User: Which surface of the target does this antibody Fv cover? The target is a DUF2624 domain-containing protein from Bacillaceae.

Target sequence: MKIFENIINHKINNITSTELLKYSKQFKIKITNEEAVKLANHLNGRKVNIFKPNERAQLIREVAKLTSPATAKELNDLFNLFAEQ

Starting design: VH: EVQLVQSGAEVKKPGSSVKVSCKASGYSFKLSFIHWVRQAPGQGLEWIGEIDFDDGETKYNQKFKDRATLTVDKSTSTAYMELSSLRSEDTAVYYCARSLGKFLPRFFDVWGQGTLVTVSS VL: DIQMTQSPSSVSASVGDRVTITCKASQSINDYRAWYQQKPGKSPKLLIYKVDGLQSGVPSRFSDSGSGTDFTLTISSLQPEDFATYFCQQSNSDPLTFGGGTKVEIK

Co-folded model of the target and the binder:
Amino acid sequence: MKIFENIINHKINNITSTELLKYSKQFKIKITNEEAVKLANHLNGRKVNIFKPNERAQLIREVAKLTSPATAKELNDLFNLFAEQ
Amino acid sequence: EVQLVQSGAEVKKPGSSVKVSCKASGYSFKLSFIHWVRQAPGQGLEWIGEIDFDDGETKYNQKFKDRATLTVDKSTSTAYMELSSLRSEDTAVYYCARSLGKFLPRFFDVWGQGTLVTVSS
Amino acid sequence: DIQMTQSPSSVSASVGDRVTITCKASQSINDYRAWYQQKPGKSPKLLIYKVDGLQSGVPSRFSDSGSGTDFTLTISSLQPEDFATYFCQQSNSDPLTFGGGTKVEIK
């Protein structure tokens, strides 16, 4: 996993709403088109390292405010899967 | 830590089949494909195919499509490769390997230890 | 199928030497490539990759250069742990294909 951390962070920090909807279907995360646009705009151009627990936790708190606590929990569960790898 | 542990070496006769297992520990099915790659003695690497560990969907190298069968058992976290109609040129070390190909390109960051399959008369 | 032609097949070198390994794809693989290191009796290990201009973190003595069809792995100062066989791989097109390998041996 460590060899992939840079590309995973890059993809997350440059993700589009179209990609978010694609991955949400693939990982069975419930997200609306409006939420995907809000998340993509919030994430684009960021330098978040999801493999650092404090940065991941802060991002998830922001996601909960932009979308919902339920959506944030599903995203947090997905990020934890990457971090556990 | 993610680990892939394969079944032991096999000696087979031409025309028979072999089924190699690959038990995964320490990871989630949602992210992963399991790939099978073989290496004949002193030779390079040859991709056989892939299986989505979550839903069991497969892709095969066309060279092996008619003889290889990839399956998964999620309850035991084990992937299987079965190769039928064995010939002497199938003698190789068979590896399972993981990619996170649902999110990343299909590069293999975790490999099993390999299973030697010897096909001889 | 995309054929990956790797050269040389072997090289004899000493600790501290600069080693270059070339891989040539039969058609463009863009920047969807990786290199693997394999030691005797062991499975291959992912060493370095390139994806859309992004490169993995690796020991600084390893580098990948090139684009399109021609790629080079360079080991700038060979260490004792670097004696192994190296394989390139393309991930641009199915079937996934590998180079034939380059064995780096002690001189």

Expert: It covers a largely helical, hydrophobic surface. The light chain lies against target I3, F4, I7 and H10. Heavy CDR-H3 reaches from target F4, I7 and I8 across to Y23, F27 and F82, while heavy CDR-H1 meets target F27 and the C-terminal residues L81, F82 and Q85. Numbering runs sequentially along each chain.

All structures and binding effects here are computed estimates, with no experimental test behind them. Each design is compared with the template, meaning the best design so far, which is initially the starting one.

User: What's the verdict on heavy D109→W with light Y49→F?

Expert: Unfavourable, with weaker predicted binding. In the template, heavy D109 in CDR-H3 hydrogen-bonds to the backbone of target M1 and touches F4. Light Y49, a framework residue, bonds to the backbone of target I3 and rests against I3, F4 and I7. The replacements remove the carboxylate and the hydroxyl, which may explain the loss, but the new contacts cannot be modelled reliably.

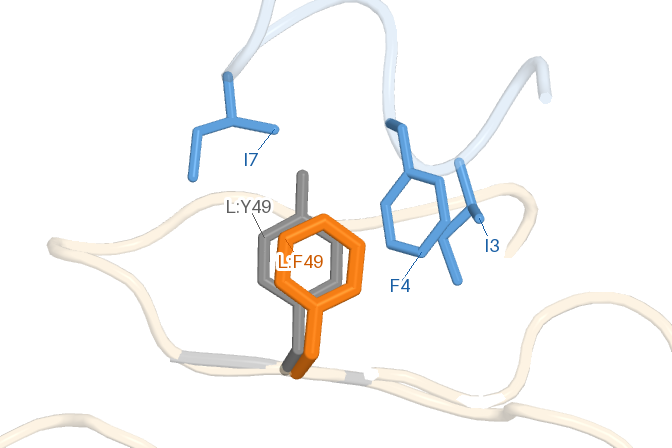
Light Y49→F is overlaid near target I3, F4 and I7, with the old side chain gray, the new one orange and target residues blue. Throughout, dashed lines are the polar contacts of just the one model drawn; only those that persist from model to model count as bonds in the text.

User: Suppose someone swaps in heavy K102→S and P105→Y. Is that an upgrade for binding?

Expert: No, a large predicted downgrade. Both sit in CDR-H3, where K102 leans on target Q26 and F27 and P105 grazes target I7. Serine has much less reach than lysine, and losing proline may loosen the loop. Either could matter, and no dependable pose emerges to distinguish them.

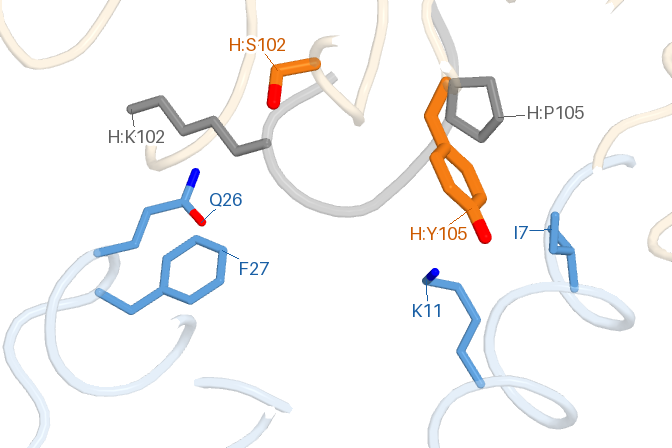
Heavy P105→Y and K102→S are overlaid near target I7, K11, Q26 and F27.

User: Is binding worse or better with heavy R98→S and L104→D?

Expert: Far worse, by prediction. In the template's CDR-H3, R98 hydrogen-bonds to target Q85, and L104 nestles among target F4, I7 and I8. The variant's placement is uncertain, but burying a charged aspartate in that oily patch is probably costly, and serine may be too short to reach Q85.

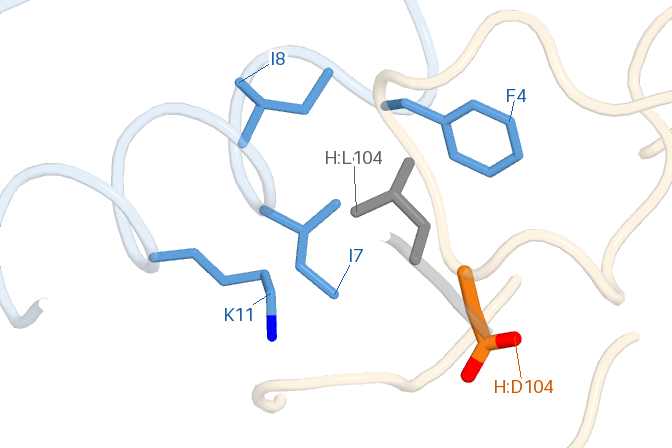
Heavy L104→D is overlaid among target F4, I7, I8 and K11.

User: Is the heavy F103→P variant an improvement over the template?

Expert: No, it's a predicted step backward. Heavy F103 in CDR-H3 touches target I8, K11, Y23 and F82, bridging distant parts of the sequence. Proline lacks the aromatic surface and restricts the backbone, so it plausibly gives up that packing, though where it settles is unclear.

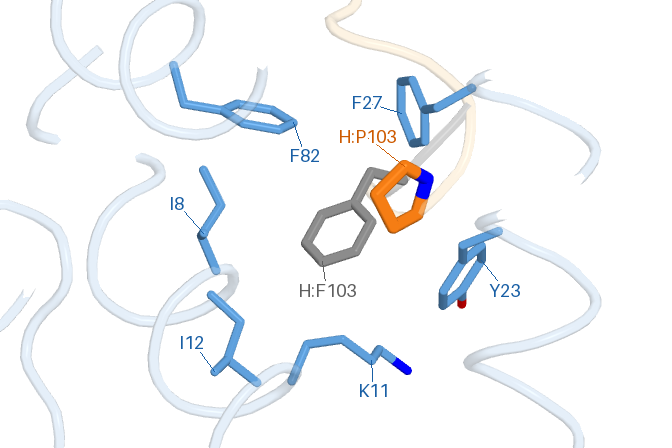
Heavy F103→P appears with target I8, K11, I12, Y23, F27 and F82.

User: True or false: heavy Y27→W with heavy R98→Y strengthens binding.

Expert: False; predicted binding gets weaker. Heavy Y27 in CDR-H1 only brushes target Q85, the residue to which heavy R98 bonds. Bulky rings at both positions might crowd the target's C-terminus, but there is no trustworthy structure to confirm that, and neither replacement can be blamed alone.

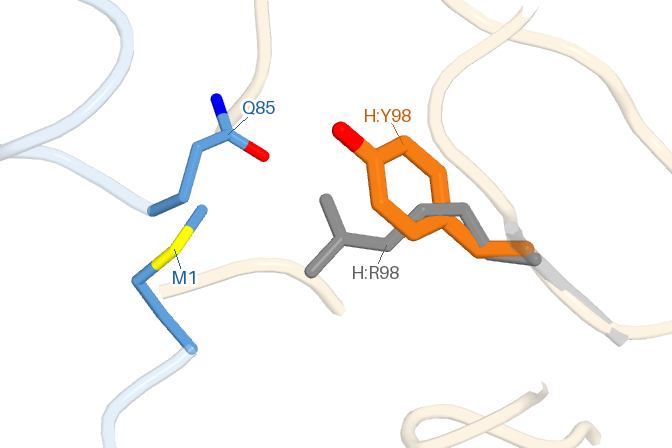
Heavy R98→Y is overlaid near target M1 and Q85.

User: Which direction does affinity move with heavy K30→R and light Y49→N?

Expert: Sharply downward, as computed. Heavy K30 in CDR-H1 bonds to the backbone of target F27 and lies against L81. Arginine keeps the charge but changes the geometry, while asparagine at light 49 offers little hydrophobic surface to target I3, F4 and I7. These are possible causes only, since the new arrangement is unresolved.

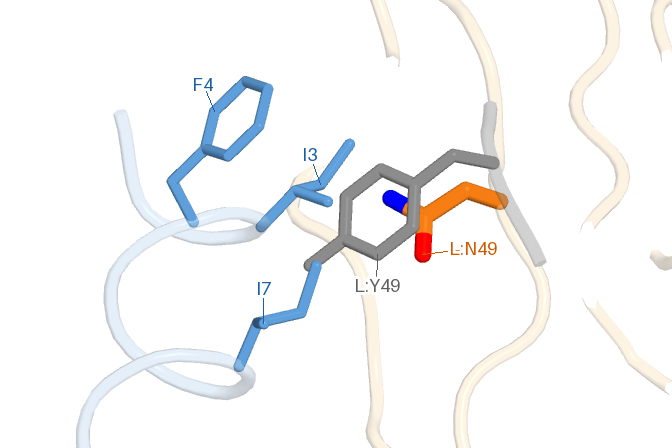
Light Y49→N appears beside target I3, F4 and I7.

User: What's the verdict on heavy S28→N?

Expert: Unfavourable: binding is expected to weaken. This CDR-H1 serine sits against target L81. A larger polar amide may fit poorly beside the leucine, although the asparagine cannot be placed with confidence.

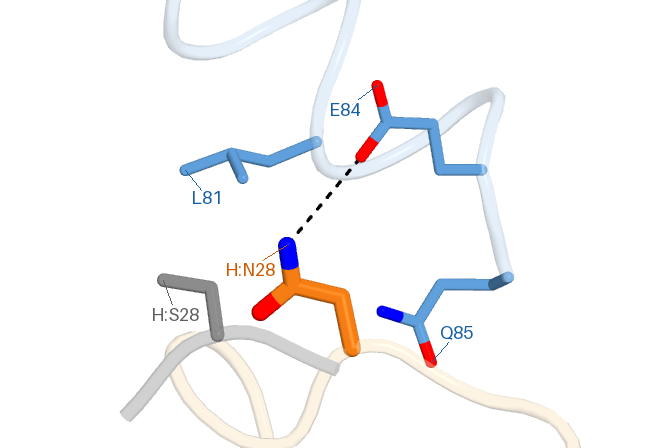
Heavy S28→N appears with target L81, E84 and Q85.

User: Suppose light V51→T and L54→H go in together. Is that an upgrade?

Expert: No, a predicted downgrade. Both CDR-L2 residues touch target I7 in the template, and light L54 also meets target H10. Threonine and histidine are more polar, so they may cover the isoleucine less well. That inference rests on the old contacts, as the variant has no clear binding mode.

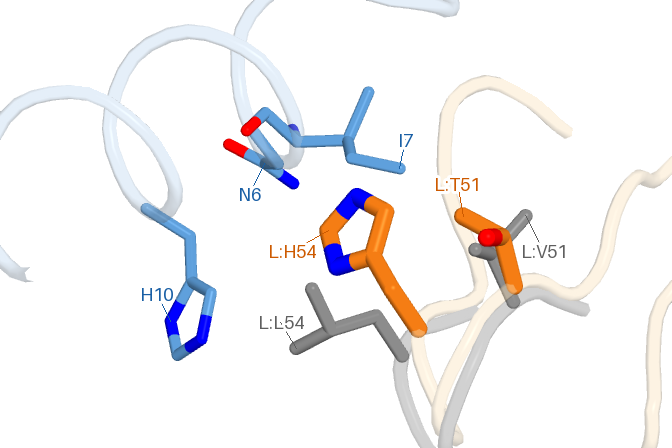
Light L54→H and V51→T are overlaid near target N6, I7 and H10.

User: Is binding worse or better with heavy Y27→H and light L54→F?

Expert: Neither; predicted binding is about the same. Where tyrosine only skims target Q85, heavy H27 contacts E84 and Q85 and bonds to the E84 backbone. Light F54 keeps target H10 but trades I7 for N6. Heavy S28 gains hydrogen bonds to target E84 and Q85, as does light S56 to target N6.

Meanwhile, heavy R98 loses its bond to target Q85, heavy K102 leaves target Q26, and heavy F107 leaves target F4. Gains and losses seem to cancel, and the starting design remains the template.

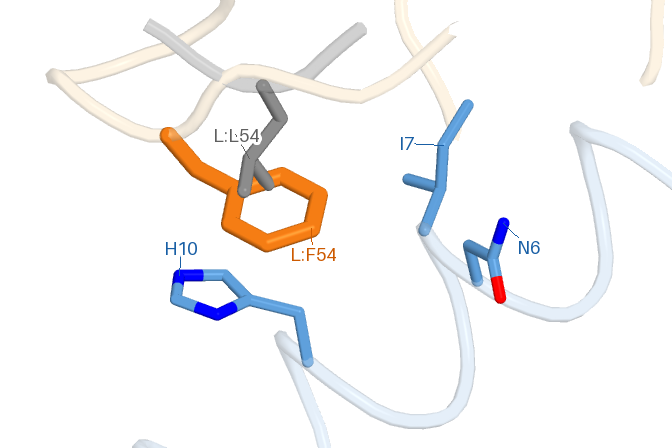
Light L54→F appears beside target N6, I7 and H10.

User: Is the design with heavy K30→I and R98→N an improvement over the template?

Expert: No, it's a long step backward in the predictions. Isoleucine's side chain cannot reproduce lysine's hydrogen bond to the target F27 backbone, and asparagine may fall short of target Q85. The new contacts are uncertain, but losing polar anchors is a reasonable reading.

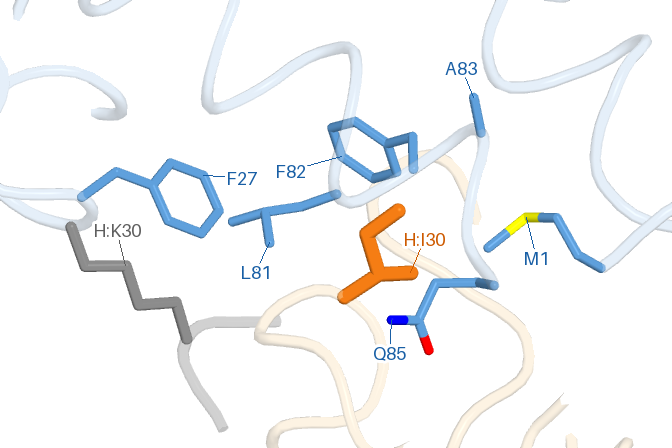
Heavy K30→I is overlaid with target M1, F27, L81, F82, A83 and Q85.

User: True or false: heavy F103→K strengthens binding.

Expert: False; modelled binding gets much weaker. No convincing pose is found, but a lysine in the ring's place would bring positive charge close to target K11 and the hydrophobic I8 and F82. Together with the proline result, this suggests that the position needs a broad, uncharged side chain.

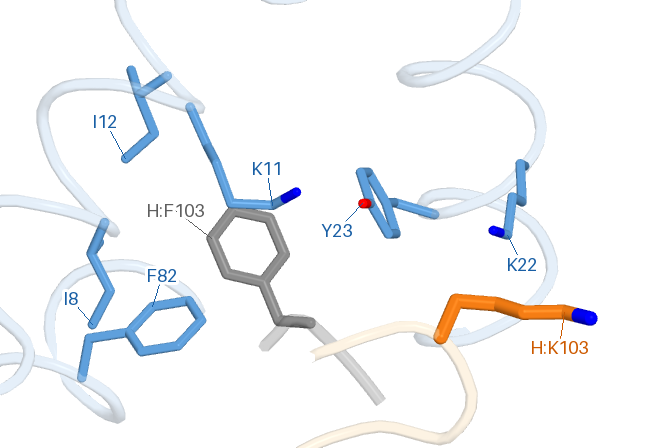
Heavy F103→K is overlaid among target I8, K11, I12, K22, Y23 and F82.

User: Which way does affinity move with heavy G26→E?

Expert: Downward, by prediction. This CDR-H1 glycine has no consistent contact with the target, and the variant's pose is doubtful, so contacts don't explain the result. Glycine may permit a loop shape that glutamate disfavours.

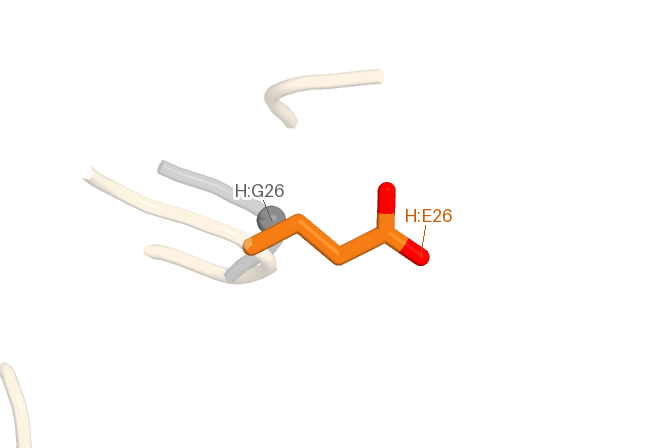
Heavy G26→E is overlaid with no target residue close enough to draw.

User: What's the verdict on heavy L104→Y with light Y49→W?

Expert: Unfavourable, with weaker computed binding. Both original residues press against target F4 and I7, and both replacements are larger. Crowding is possible, as is loss of light Y49's bond to the target I3 backbone. With paired replacements and an unsettled structure, this says little about either ring alone.

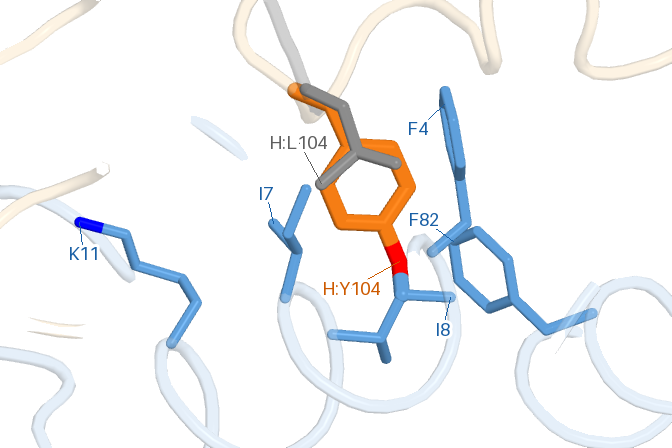
Heavy L104→Y appears with target F4, I7, I8, K11 and F82.

User: Suppose someone swaps in heavy R98→Y and light Y49→L. Is that an upgrade?

Expert: No, the prediction is more of a wash, and the template stays. Heavy Y98 takes over arginine's hydrogen bond to target Q85. Light L49 still covers target I3, F4 and I7 but loses the bond to the I3 backbone, which light S56 now supplies. Heavy L100 also slips off target F4. So light 49 need not be aromatic, at least in this pairing, where its packing survives and a neighbour provides the bond.

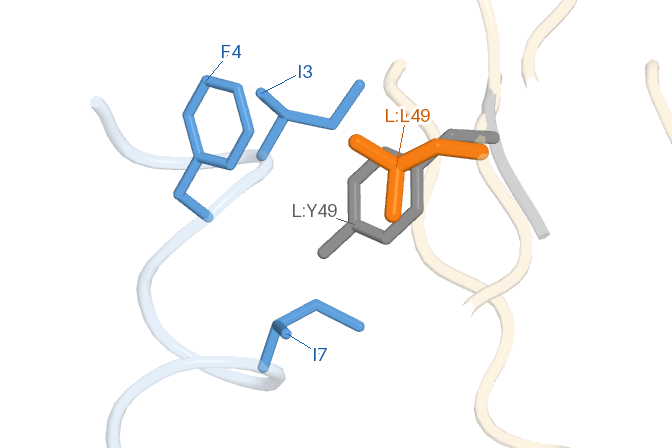
Light Y49→L appears beside target I3, F4 and I7.

User: Is binding worse or better with heavy G26→H and R98→S?

Expert: Much worse, as modelled. Heavy G26 has no stable target contact to lose, though replacing it may disturb the loop, and serine at heavy 98 probably forfeits the bond to target Q85. The complex is too uncertain to apportion the loss.

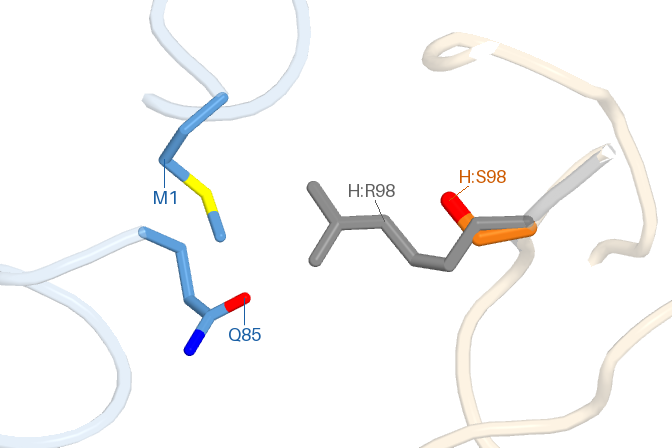
Heavy R98→S is overlaid near target M1 and Q85.

User: Is the design with heavy F103→Y and L104→F an improvement over the template?

Expert: Yes, a predicted improvement, and it becomes the template. Heavy Y103 keeps target Y23 but shifts from I8 and F82 to E19 and K22, while its backbone hydrogen-bonds to K11. Heavy F104 retains target I7 and I8 and exchanges F4 for K11. Tyrosine plausibly suits the more polar surroundings, with phenylalanine covering the isoleucines.

Elsewhere, heavy S32 gains a bond to target Q85, heavy D54 bonds to target Q26 as heavy K102 leaves it, and heavy L100 reaches target I8. The credit belongs to the pair, since neither replacement appears alone.

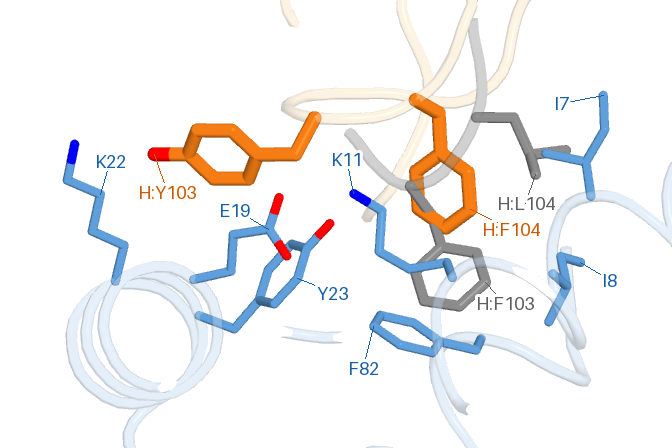
Heavy F103→Y and L104→F are overlaid with target I7, I8, K11, E19, K22, Y23 and F82.

User: True or false: heavy R98→F strengthens this template's binding.

Expert: False; expected binding drops steeply. Heavy R98 makes only glancing contact with target Q85 here, and the phenylalanine has no reliable placement, so contacts hardly explain so large a loss. Phenylalanine lacks the polar tip shared by arginine and tyrosine, which may matter near Q85 or for the loop's shape.

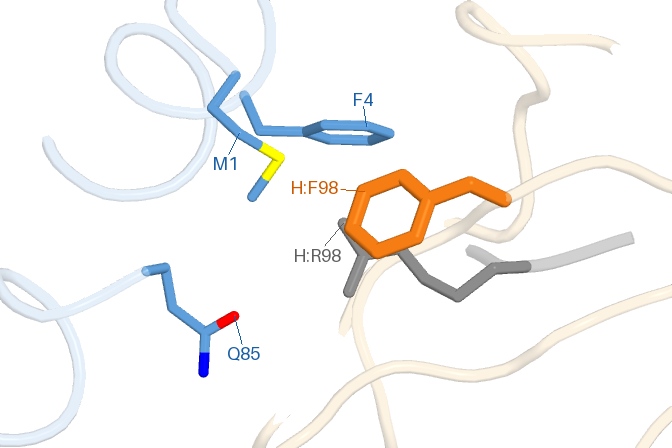
Heavy R98→F appears with target M1, F4 and Q85.

User: Which direction does affinity move with heavy Y27→H alone?

Expert: Strongly upward in the predictions, and the replacement is carried forward. Both tyrosine and histidine merely graze target E84, so direct contact doesn't account for the gain. The smaller ring may help CDR-H1 settle against the target's C-terminus. The same replacement is neutral alongside light L54→F in the starting design, which suggests that its value depends on context.

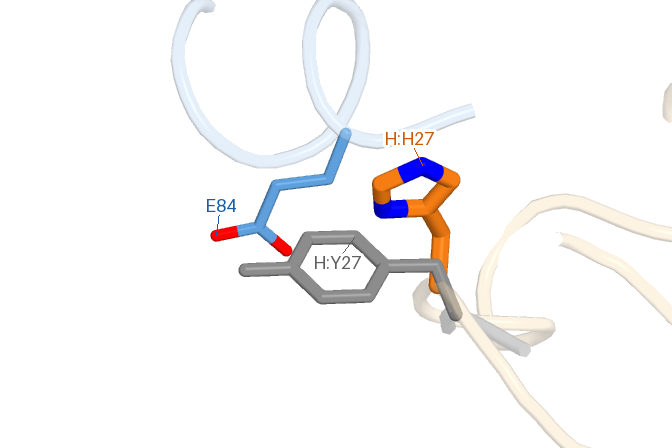
Heavy Y27→H appears beside target E84.

User: Which design is best overall?

Expert: The one carrying heavy Y27→H, F103→Y and L104→F, with the light chain unchanged. It is predicted to bind far better than the start, with moderate confidence in the modelled interface.

Final design: VH: EVQLVQSGAEVKKPGSSVKVSCKASGHSFKLSFIHWVRQAPGQGLEWIGEIDFDDGETKYNQKFKDRATLTVDKSTSTAYMELSSLRSEDTAVYYCARSLGKYFPRFFDVWGQGTLVTVSS VL: DIQMTQSPSSVSASVGDRVTITCKASQSINDYRAWYQQKPGKSPKLLIYKVDGLQSGVPSRFSDSGSGTDFTLTISSLQPEDFATYFCQQSNSDPLTFGGGTKVEIK

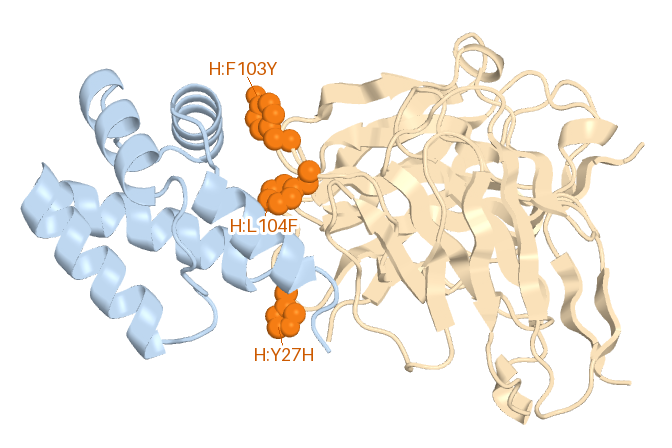
The whole final complex shows the target in pale blue and the binder in pale orange, with side chains that differ from the start as orange spheres.

User: What does this target want from a binder?

Expert: The predictions favour hydrophobic cover over target I3, F4, I7 and I8, supplied by heavy L100, F104, P105 and F107 and light L46, Y49 and V51. In CDR-H3 they favour the aromatic pair Y103 and F104, with the tyrosine extending to target E19, K22 and Y23. Heavy K30 and L31 cover the patch formed by target F27, L81 and F82.

Around that core they favour hydrogen-bonding partners: heavy D52 and D54 for target Q26, and heavy S32, R98 and the S28 backbone for target Q85. Heavy 98 appears to need a long side chain with a polar tip. CDR-H1 does best with glycine at 26, a small serine at 28 and, alongside the aromatic pair, histidine at 27.

The predictions argue against lysine or proline at heavy 103, phenylalanine at heavy 98, glutamate at heavy 26 and asparagine at heavy 28. Less directly, the paired replacements warn against shortening heavy 98, changing heavy K102 and P105 together, or putting charged or small polar side chains against the target's hydrophobic N-terminal patch.